# Designing a Minibinder against Archaeal Translation Initiation Factor IF-2 Subunit Alpha

The target is translation initiation factor IF-2 subunit alpha from Archaea, possibly one domain of it.

Target sequence: MFYKKKGLPEENSIVLCTVKKILFHSIFVDLDEYQNQDGMIHISEIAPGRIRNIRDYVAEGKKLVCLVLRVDTEKKQVDLSLRRVPMSLRNRKNEEYKQEVKSEKLLEYIGKELKTDLKGAYERIGIKLMDHFGLLQIAFNEISANGYEAIKELKFPKIEADVLVKIVQDKIKPIEINVDSILTLESFSETGVEDIKESLKAGEEFAKKNDIKIVIRYISAPKYQIEVFSNDYKVAEEQMEEVNEVISKEIKKRKGFFEATKKK

Starting binder, the first parent: DEREELIEDMRELFREMRPTIRRFRRREREELMEVFEEAINTDVEERDARSELMRMWRLYERFERRWRRRRRA

Backbone model:
Amino acid sequence: MFYKKKGLPEENSIVLCTVKKILFHSIFVDLDEYQNQDGMIHISEIAPGRIRNIRDYVAEGKKLVCLVLRVDTEKKQVDLSLRRVPMSLRNRKNEEYKQEVKSEKLLEYIGKELKTDLKGAYERIGIKLMDHFGLLQIAFNEISANGYEAIKELKFPKIEADVLVKIVQDKIKPIEINVDSILTLESFSETGVEDIKESLKAGEEFAKKNDIKIVIRYISAPKYQIEVFSNDYKVAEEQMEEVNEVISKEIKKRKGFFEATKKK
Amino acid sequence: DEREELIEDMRELFREMRPTIRRFRRREREELMEVFEEAINTDVEERDARSELMRMWRLYERFERRWRRRRRA
């Protein structure tokens, strides 16, 4: 990537490294994500157990994912561990970096539409996004979902904001998640079928009025499935509860029974 | 124990750098030797030995970069 962070990494963070020098008991690495920063891995932190030769595990030029053990800011010393990074964190870090490289390419494309190069795109747009969101990929996902609202506080000039939002929403589709549950509706009145229909309709009307995306499907008497779609799992769960409460109140007003059971 | 390992690493690093160090300016070579001698002759703690090893490596890289720039000119 073109962009590199200033300063030193935080203790306990996961960082990308490139092996620069292998000695009998130590490895020197570059911190690929940071400007002019390096670190050291002691032989005891390369793999569990006794190591006869460091070169059996690593080679100069190899990319590593390491845990930051200690940072001495006065001496600018970063002590790292390879062996303490579980495979799940290694895979997550590699995927995160891969996505950030793709996001940088999108930022370069945005820069071209503003008649500037990648450096200019970072200076005018990218650094502000990273300072606020942490990562370009996170920023672009937020812009994809929420448009101008996602960047309102960053106070971009209108031309830059227009190009940024337009291109991101054209190239990146919002993440859509859903939550679902099983509804049980029963009516004990002579007009039971109609009471159930009107109760479900009340839930659907509430959802429409409040811009909540739902789908209700018949399964088998007395069960229905409700799905609520959103870009945030917690929001979807809250919206589900709101819709279910409306349905519950309506069927109970009609002297019926309501129960909702969440899927795991 | 780790201190002795780090001192051994310093000696290894210096041995490997020697062919390139010959090409450095006299002041640069003297500065590297001072760092190496200070690290070996001072009864430093294990933590300080890590710092001295890193200091040697960084200084070497800086002077190697300068030498490469001079070679291009």
């Amino acid at each position: 990537m073109f962009y590199k962070k200033k300063g030193l990494p935080e203790e306990n963070s996961i960082v990308l490294c490139t092996v620069k020098k292998i000695l009998f008991h130590s490895i020197f690495v570059d911190l690929d994500e940071y400007q002019n920063q390096d670190g050291m891995i002691h032989i005891s932190e390369i793999a569990p157990g006794r190591i006869r030769n460091i070169r059996d595990y690593v080679a100069e030029g190899k990319k590593l994912v390491c845990l930051v053990l200690r940072v001495d800011t006065e001496k600018k010393q970063v002590d790292l561990s390879l062996r303490r990074v579980p495979m799940s964190l290694r895979n997550r870090k590699n995927e995160e970096y891969k996505q950030e490289v793709k996001s940088e390419k999108l930022l370069e494309y945005i820069g071209k539409e503003l008649k500037t190069d990648l450096k200019g795109a970072y200076e005018r747009i990218g650094i502000k996004l990273m300072d606020h969101f942490g990562l370009l990929q996170i920023a672009f996902n937020e812009i994809s979902a929420n448009g101008y609202e996602a960047i309102k506080e960053l106070k971009f000039p209108k031309i830059e904001a227009d190009v940024l939002v337009k291109i991101v929403q054209d190239k990146i589709k919002p993440i859509e998640i859903n939550v679902d549950s099983i509804l049980t509706l029963e009516s004990f009145s002579e007009t039971g079928v109609e009471d159930i229909k009107e109760s479900l309709k009340a839930g659907e009307e509430f959802a429409k009025k409040n811009d909540i995306k739902i789908v209700i499907r018949y399964i088998s008497a007395p069960k229905y499935q409700i799905e609520v779609f959103s870009n945030d799992y917690k929001v979807a769960e809250e919206q589900m509860e709101e819709v279910n409460e409306v349905i519950s109140k309506e069927i109970k007003k009609r002297k019926g029974f309501f129960e909702a059971t969440k899927k795991k | 124990d780790e201190r002795e390992e780090l001192i051994e690493d310093m000696r290894e690093l210096f041995r490997e750098m020697r062919p390139t160090i010959r090409r450095f300016r006299r002041r640069e070579r003297e500065e590297l030797m001072e760092v190496f001698e200070e690290a070996i002759n001072t009864d430093v703690e294990e933590r300080d030995a890590r710092s001295e090893l890193m200091r040697m490596w960084r200084l070497y890289e800086r002077f190697e970069r300068r030498w490469r720039r001079r070679r291009r000119a």

Structures and binding effects in this document are all computed inferences, not laboratory observations.

## Helix 1 beside His25

Computed for Glu5 to Tyr with Glu61 to Arg: essentially unaltered binding to the target, so the parent stays. In the parent, binder Glu5 packs on the target's His25, makes a backbone hydrogen bond to it, and hydrogen-bonds to His42. Tyr5 keeps only the packing. On helix 3, Glu61 sits near the target's like-charged Asp30 and Asp38, whereas Arg61 forms a salt bridge with Asp30. That new charge pairing may offset the lost hydrogen bonds.

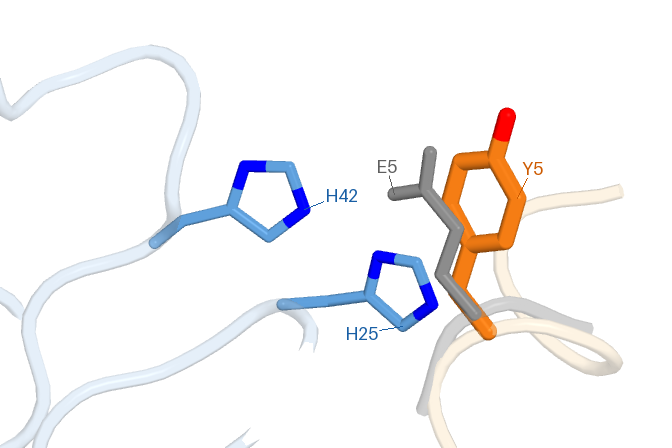
Glu5 to Tyr near target residues His25 and His42, with the old side chain in gray, the new one in orange and the target's residues in blue. The close-ups each come from a single predicted structure, whose polar contacts are dashed; the description keeps to bonds found in a majority of the models.

Consider next the variant with Leu6 to Gln and Glu8 to Arg: it is predicted to bind the target worse, and the parent is kept. Binder Leu6 makes only slight contact with the target's Ser26 and Met40; Gln6 makes no lasting contact. Arg8 still packs on His25 but loses Phe24. Nearby, Glu2 loses His42, and Glu12 loses Leu23 and its hydrogen bond to the backbone of Phe24. A polar Gln probably suits the surroundings of Met40 less well than Leu, although the two mutations are not separated.

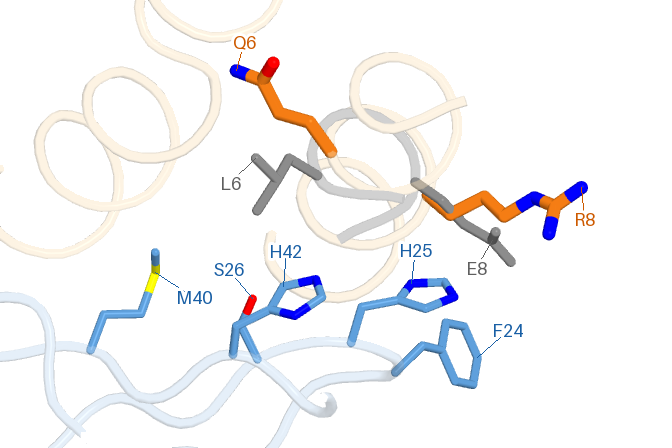
Leu6 to Gln and Glu8 to Arg, with target residues Phe24, His25, Ser26, Met40 and His42.

Introducing Glu8 to Asp and Glu12 to Lys into the binder leaves its predicted affinity for the target about unchanged; the parent remains. Asp8 keeps the packing on the target's His25 but not on Phe24. Lys12 still packs on Leu23 and Phe24, yet gives up Glu12's hydrogen bond to the backbone of Phe24. The long side chain of Lys plausibly compensates by preserving that packing.

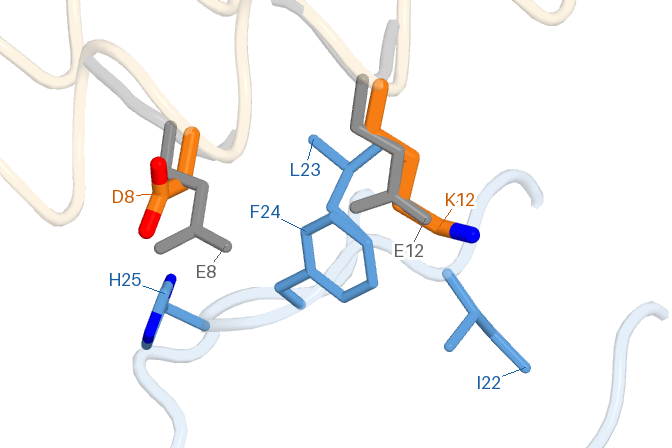
Glu8 to Asp and Glu12 to Lys, with target residues Ile22, Leu23, Phe24 and His25.

## Helix 3 near Met40 and Asp79

Our calculations indicate that Asp48 to Glu with Arg50 to Trp disfavors complex formation with the target, so the parent is retained. Glu48 preserves the salt bridge to the target's Lys75 and also packs on it. The greater change is at position 50: Arg50 packs on Met40 and forms a salt bridge with Asp79, while Trp50 packs on Ser26 and Met40 without that bridge. Uncharged Trp cannot pair with Asp79, which likely contributes to the loss.

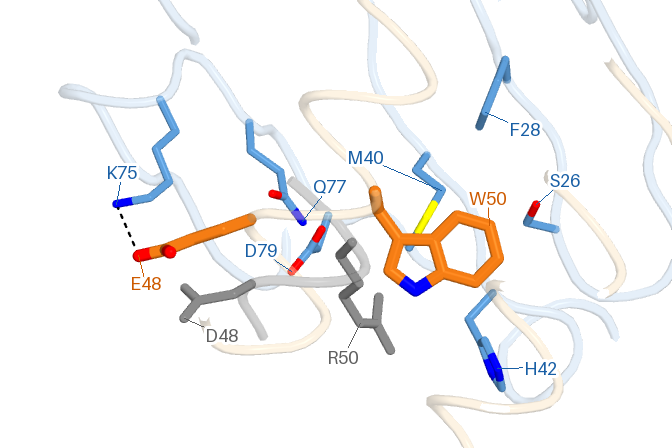
Asp48 to Glu and Arg50 to Trp, with target residues Ser26, Phe28, Met40, His42, Lys75, Gln77 and Asp79.

Summary for Glu5 to Met with Arg50 to Lys: a neutral change by prediction, and the parent stands. Met5 keeps the backbone hydrogen bond to the target's His25 and the packing on it, but loses the hydrogen bond to His42. Lys50 retains both the packing on Met40 and the salt bridge with Asp79. Keeping a positive charge at position 50 is consistent with the small effect.

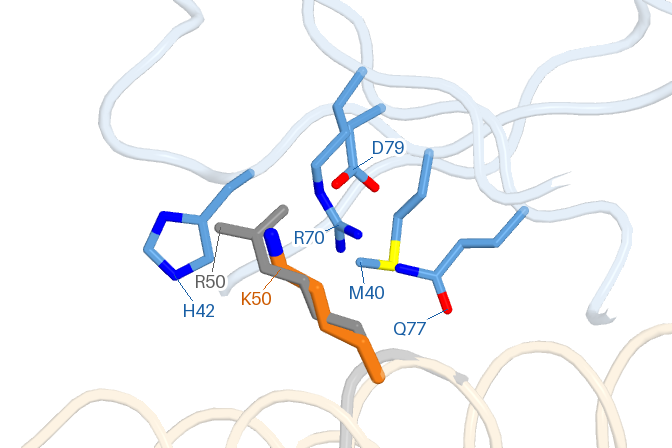
Arg50 to Lys, with target residues Met40, His42, Arg70, Gln77 and Asp79.

## Around Leu23 and Lys75

Computed for Glu12 to Pro with Leu13 to Gln: much weaker binding to the target, leaving the parent in place. In the parent, Glu12 packs on the target's Leu23 and Phe24 and hydrogen-bonds to the backbone of Phe24, while Leu13 packs on Lys21 and Leu23. The variant yields no reliably placed complex, so no new contacts can be read. Pro tends to disrupt helices, a likely factor here, though the mutations are not tested apart.

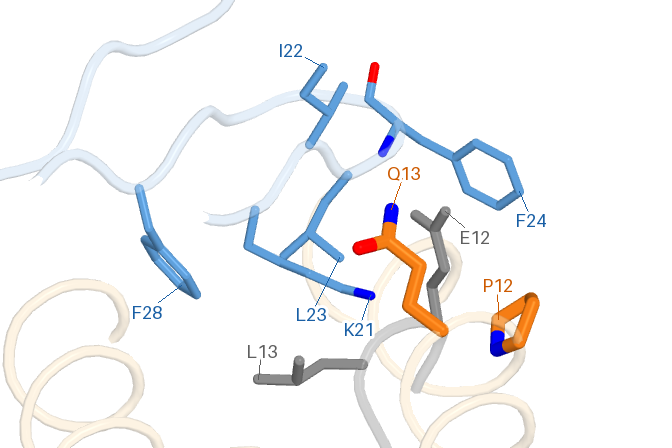
Glu12 to Pro and Leu13 to Gln laid onto the earlier design's pose, with target residues Lys21, Ile22, Leu23, Phe24 and Phe28.

The next variant combines Arg47 to Val and Ser51 to Thr: it is predicted to bind the target about the same, and the parent continues. Position 47 makes only marginal contact either way, with the target's Gln77 before and Lys75 after. Ser51 packs on Lys75 and hydrogen-bonds to Gln77 through both backbone and side chain. Thr51 loses the backbone bond but hydrogen-bonds to Lys75 and Gln77 and keeps the packing. The hydroxyl group that Ser and Thr share may explain the tolerance.

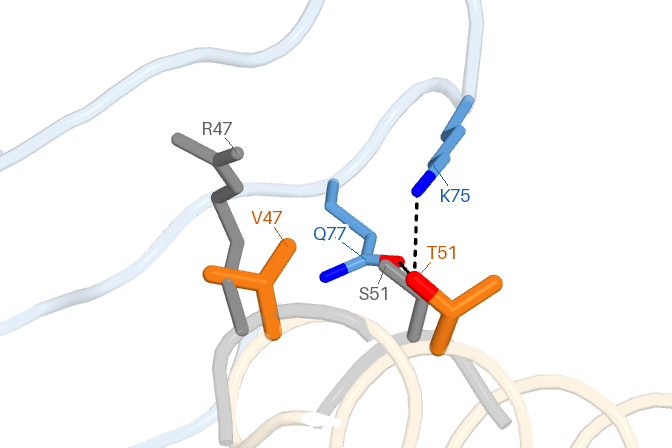
Arg47 to Val and Ser51 to Thr, with target residues Lys75 and Gln77.

## Asp9, its neighbors and the facing helix 3

Introducing Asp9 to Tyr and Met54 to Leu into the binder greatly decreases its predicted affinity for the target; the parent is unchanged. Asp9 packs on the target's Leu23 and His25, hydrogen-bonds to the backbone of Phe24, His25 and Ser26, and makes further hydrogen bonds to His25 and Ser26. Met54 packs on Phe28, Asp38, Gly39 and Met40. The model finds no dependable placement for the variant. Tyr lacks the compact, charged carboxylate of Asp, a probable handicap, but the share of each mutation is unknown.

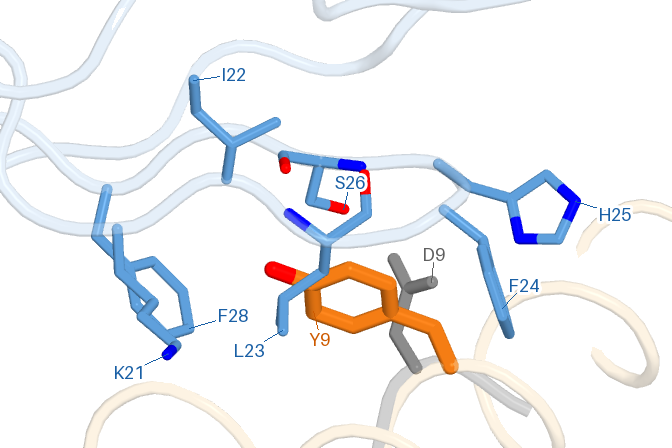
Asp9 to Tyr laid onto the earlier design's pose, with target residues Lys21, Ile22, Leu23, Phe24, His25, Ser26 and Phe28.

Our calculations indicate that Asp9 to Asn with Glu12 to Gly strongly disfavors complex formation with the target, and the parent is kept. Asn is close to Asp in size but neutral, and Gly has no side chain with which to replace Glu12's contacts to the target's Leu23 and Phe24. Again the predicted complex cannot be trusted in detail. Losing both acidic groups is a plausible cause, without showing which matters more.

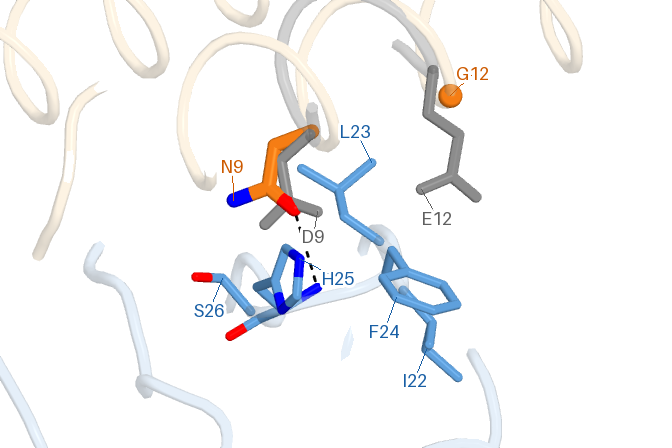
Asp9 to Asn and Glu12 to Gly, with target residues Ile22, Leu23, Phe24, His25 and Ser26.

Summary for Glu12 to Ala with Leu13 to Asp: a large predicted setback, and the parent remains. Ala12 is too short to reproduce the reach of Glu12, and Asp13 replaces a nonpolar side chain that packs on the target's Lys21 and Leu23. No well-defined arrangement emerges. A charged group facing Leu23 is a likely problem, though the pair leaves the blame shared.

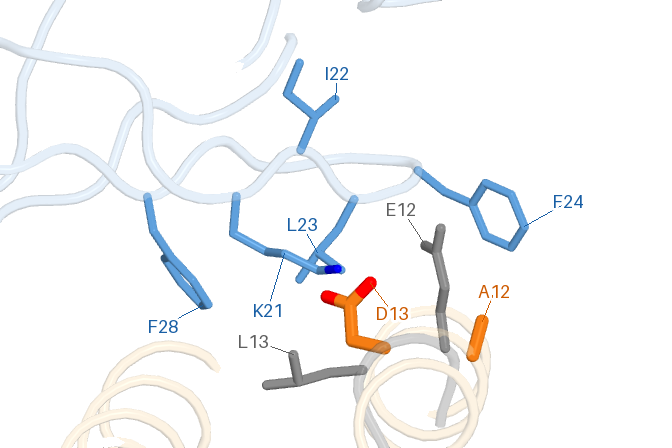
Glu12 to Ala and Leu13 to Asp laid onto the earlier design's pose, with target residues Lys21, Ile22, Leu23, Phe24 and Phe28.

Computed for Asp9 to Leu with Trp57 to Gln: much weaker binding to the target, so the parent persists. Leu9 has no side-chain group to hydrogen-bond with the target's His25 and Ser26, as Asp9 does. On helix 3, Trp57 packs on Lys21 and Phe28, and Gln offers no aromatic ring for this. The binding pose is left uncertain. Lost hydrogen bonding at position 9 may well contribute, but position 57 changes at the same time.

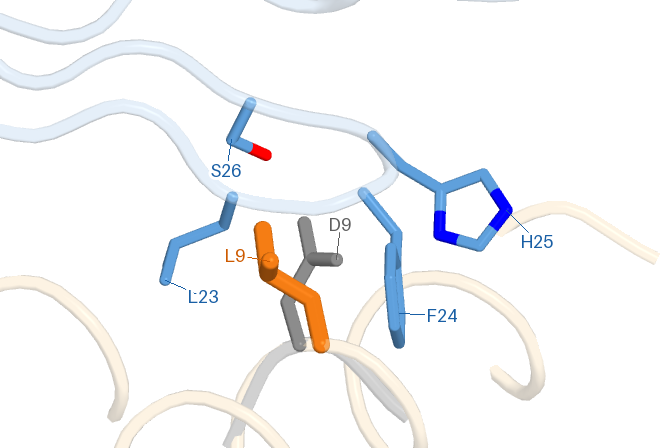
Asp9 to Leu laid onto the earlier design's pose, with target residues Leu23, Phe24, His25 and Ser26.

## Positions 6 and 54 around Met40

Now take the variant with Leu6 to Tyr and Met54 to Phe: it is predicted to bind the target better, and it becomes the new parent. Tyr6 packs on the target's Met40 and His42, where Leu6 made only slight contact. Phe54 keeps Phe28, Gly39 and Met40, gains Gln77 and loses Asp38. Elsewhere, Asp48 loses its salt bridge with Lys75. Larger aromatic surfaces around Met40 probably help, but the gain belongs to the pair.

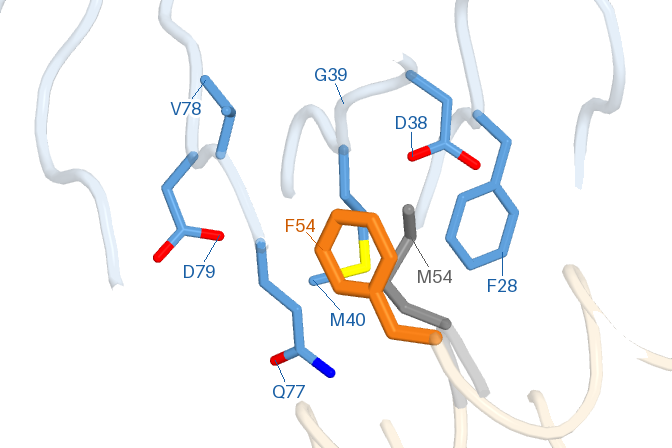
Met54 to Phe, with target residues Phe28, Asp38, Gly39, Met40, Gln77, Val78 and Asp79.

Introducing Glu5 to Thr and Phe54 to Ile into the binder leaves its predicted affinity for the target about unchanged, so the Tyr6/Phe54 parent stays. Thr5 preserves the packing on the target's His25 and the hydrogen bond to His42. Ile54 still packs on Phe28, Met40 and Gln77, losing only Gly39. Ile remains nonpolar, which may be why the exchange is tolerated.

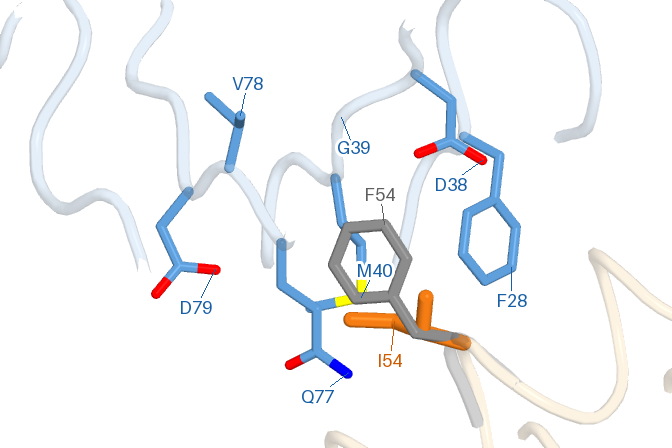
Phe54 to Ile, with target residues Phe28, Asp38, Gly39, Met40, Gln77, Val78 and Asp79.

## From position 8 to the Lys75–Gln77 edge

Our calculations indicate that Glu8 to Ala with Arg50 to Lys favors complex formation with the target, and this variant becomes the parent. Ala8 only grazes the target's His25, whereas Glu8 packs on both Phe24 and His25. Lys50 keeps the packing on Met40 and the salt bridge with Asp79, while still lying near like-charged Arg70. Leu53 gains packing on Leu23, but Ser51 loses its backbone hydrogen bond to Gln77. These contacts do not clearly explain the gain.

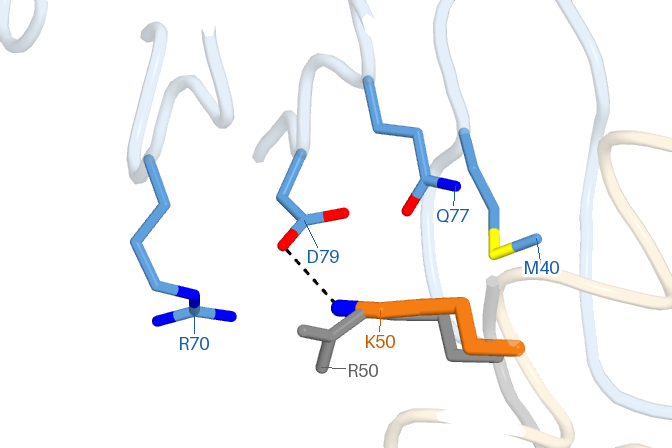
Arg50 to Lys, with target residues Met40, Arg70, Gln77 and Asp79.

Summary for Phe54 to Tyr with Arg58 to Phe: a neutral change by prediction, and the Ala8/Lys50 parent stays. Tyr54 packs on the target's Phe28, Met40 and Gln77 and adds hydrogen bonds to the backbone of Val78 and to Asp79. Phe58 packs on Lys76 but gives up Arg58's salt bridge with Asp38 and its hydrogen bonds to the backbone of Lys75 and Lys76. The polar gains at one position may balance the losses at the other.

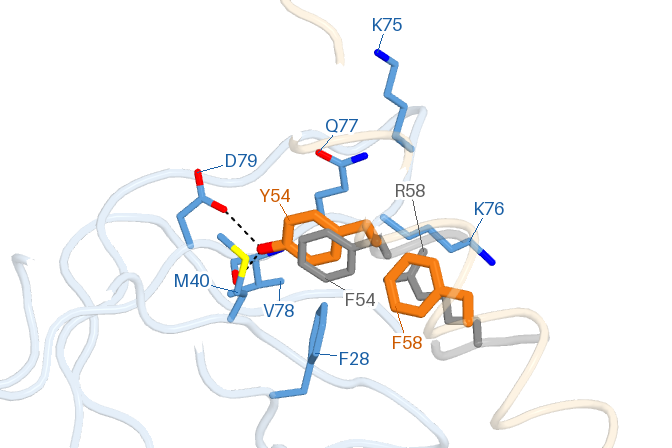
Phe54 to Tyr and Arg58 to Phe, with target residues Phe28, Met40, Lys75, Lys76, Gln77, Val78 and Asp79.

Computed for Glu16 to Asp with Arg58 to Gln: tighter binding to the target, making this variant the new parent. Asp16 retains the salt bridge with the target's Lys21 and also packs on it. Gln58 loses the salt bridge with Asp38, keeps the hydrogen bonds to the backbone of Lys75 and Lys76, and adds one to Gln77. A neutral, hydrogen-bonding side chain may suit this lysine-rich edge, though the two mutations are not isolated.

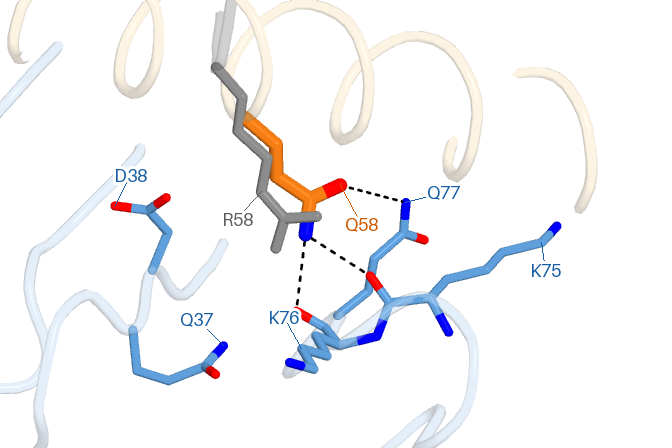
Arg58 to Gln, with target residues Gln37, Asp38, Lys75, Lys76 and Gln77.

## The final design

This last parent is the best design overall, predicted to bind far better than the starting binder. It carries Tyr6, Ala8, Asp16, Lys50, Phe54 and Gln58.

Final binder: DEREEYIADMRELFRDMRPTIRRFRRREREELMEVFEEAINTDVEERDAKSELFRMWQLYERFERRWRRRRRA

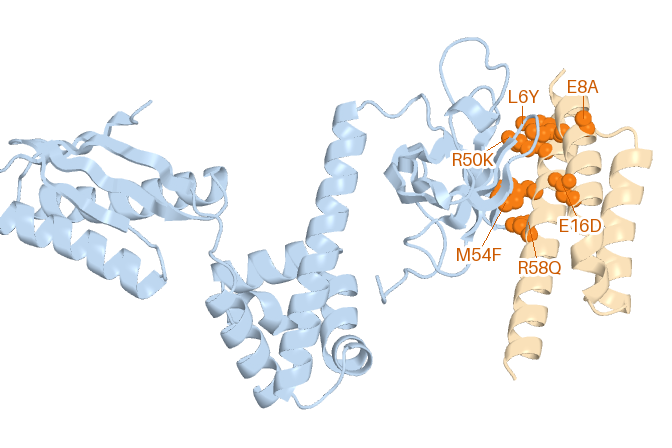
The whole final complex, with the target in pale blue, the binder in pale orange, and the side chains that differ from the start as orange spheres.

## What this target wants from a binder

The predictions favor an acidic, hydrogen-bonding helix 1 against the target's Leu23–Ser26 stretch. Asp9 is the clearest case: Tyr, Asn and Leu all accompany large predicted losses, although always with a second mutation. At position 12, Glu serves well and Lys is tolerated, while Pro, Gly and Ala appear only in failing pairs. Position 13 favors nonpolar Leu, and position 16 an acid to pair with Lys21.

Around Met40, the predictions favor aromatic Tyr at position 6 over polar Gln, and a sizable nonpolar or aromatic side chain at position 54, where Phe, Ile and Tyr score alike in the improved backgrounds. Position 50 favors a positive charge to meet Asp79; Trp is best avoided. Trp57 is worth keeping, though its only replacement is tested alongside a change at Asp9. At position 58, Gln, which can hydrogen-bond along Lys75–Gln77, is the favored choice.

Positions 5 and 8 look more permissive, but Arg8 occurs in a weaker pair. What to avoid, above all, is disturbing Asp9, Glu12 and Leu13, with the caution that paired mutations leave individual contributions unsettled.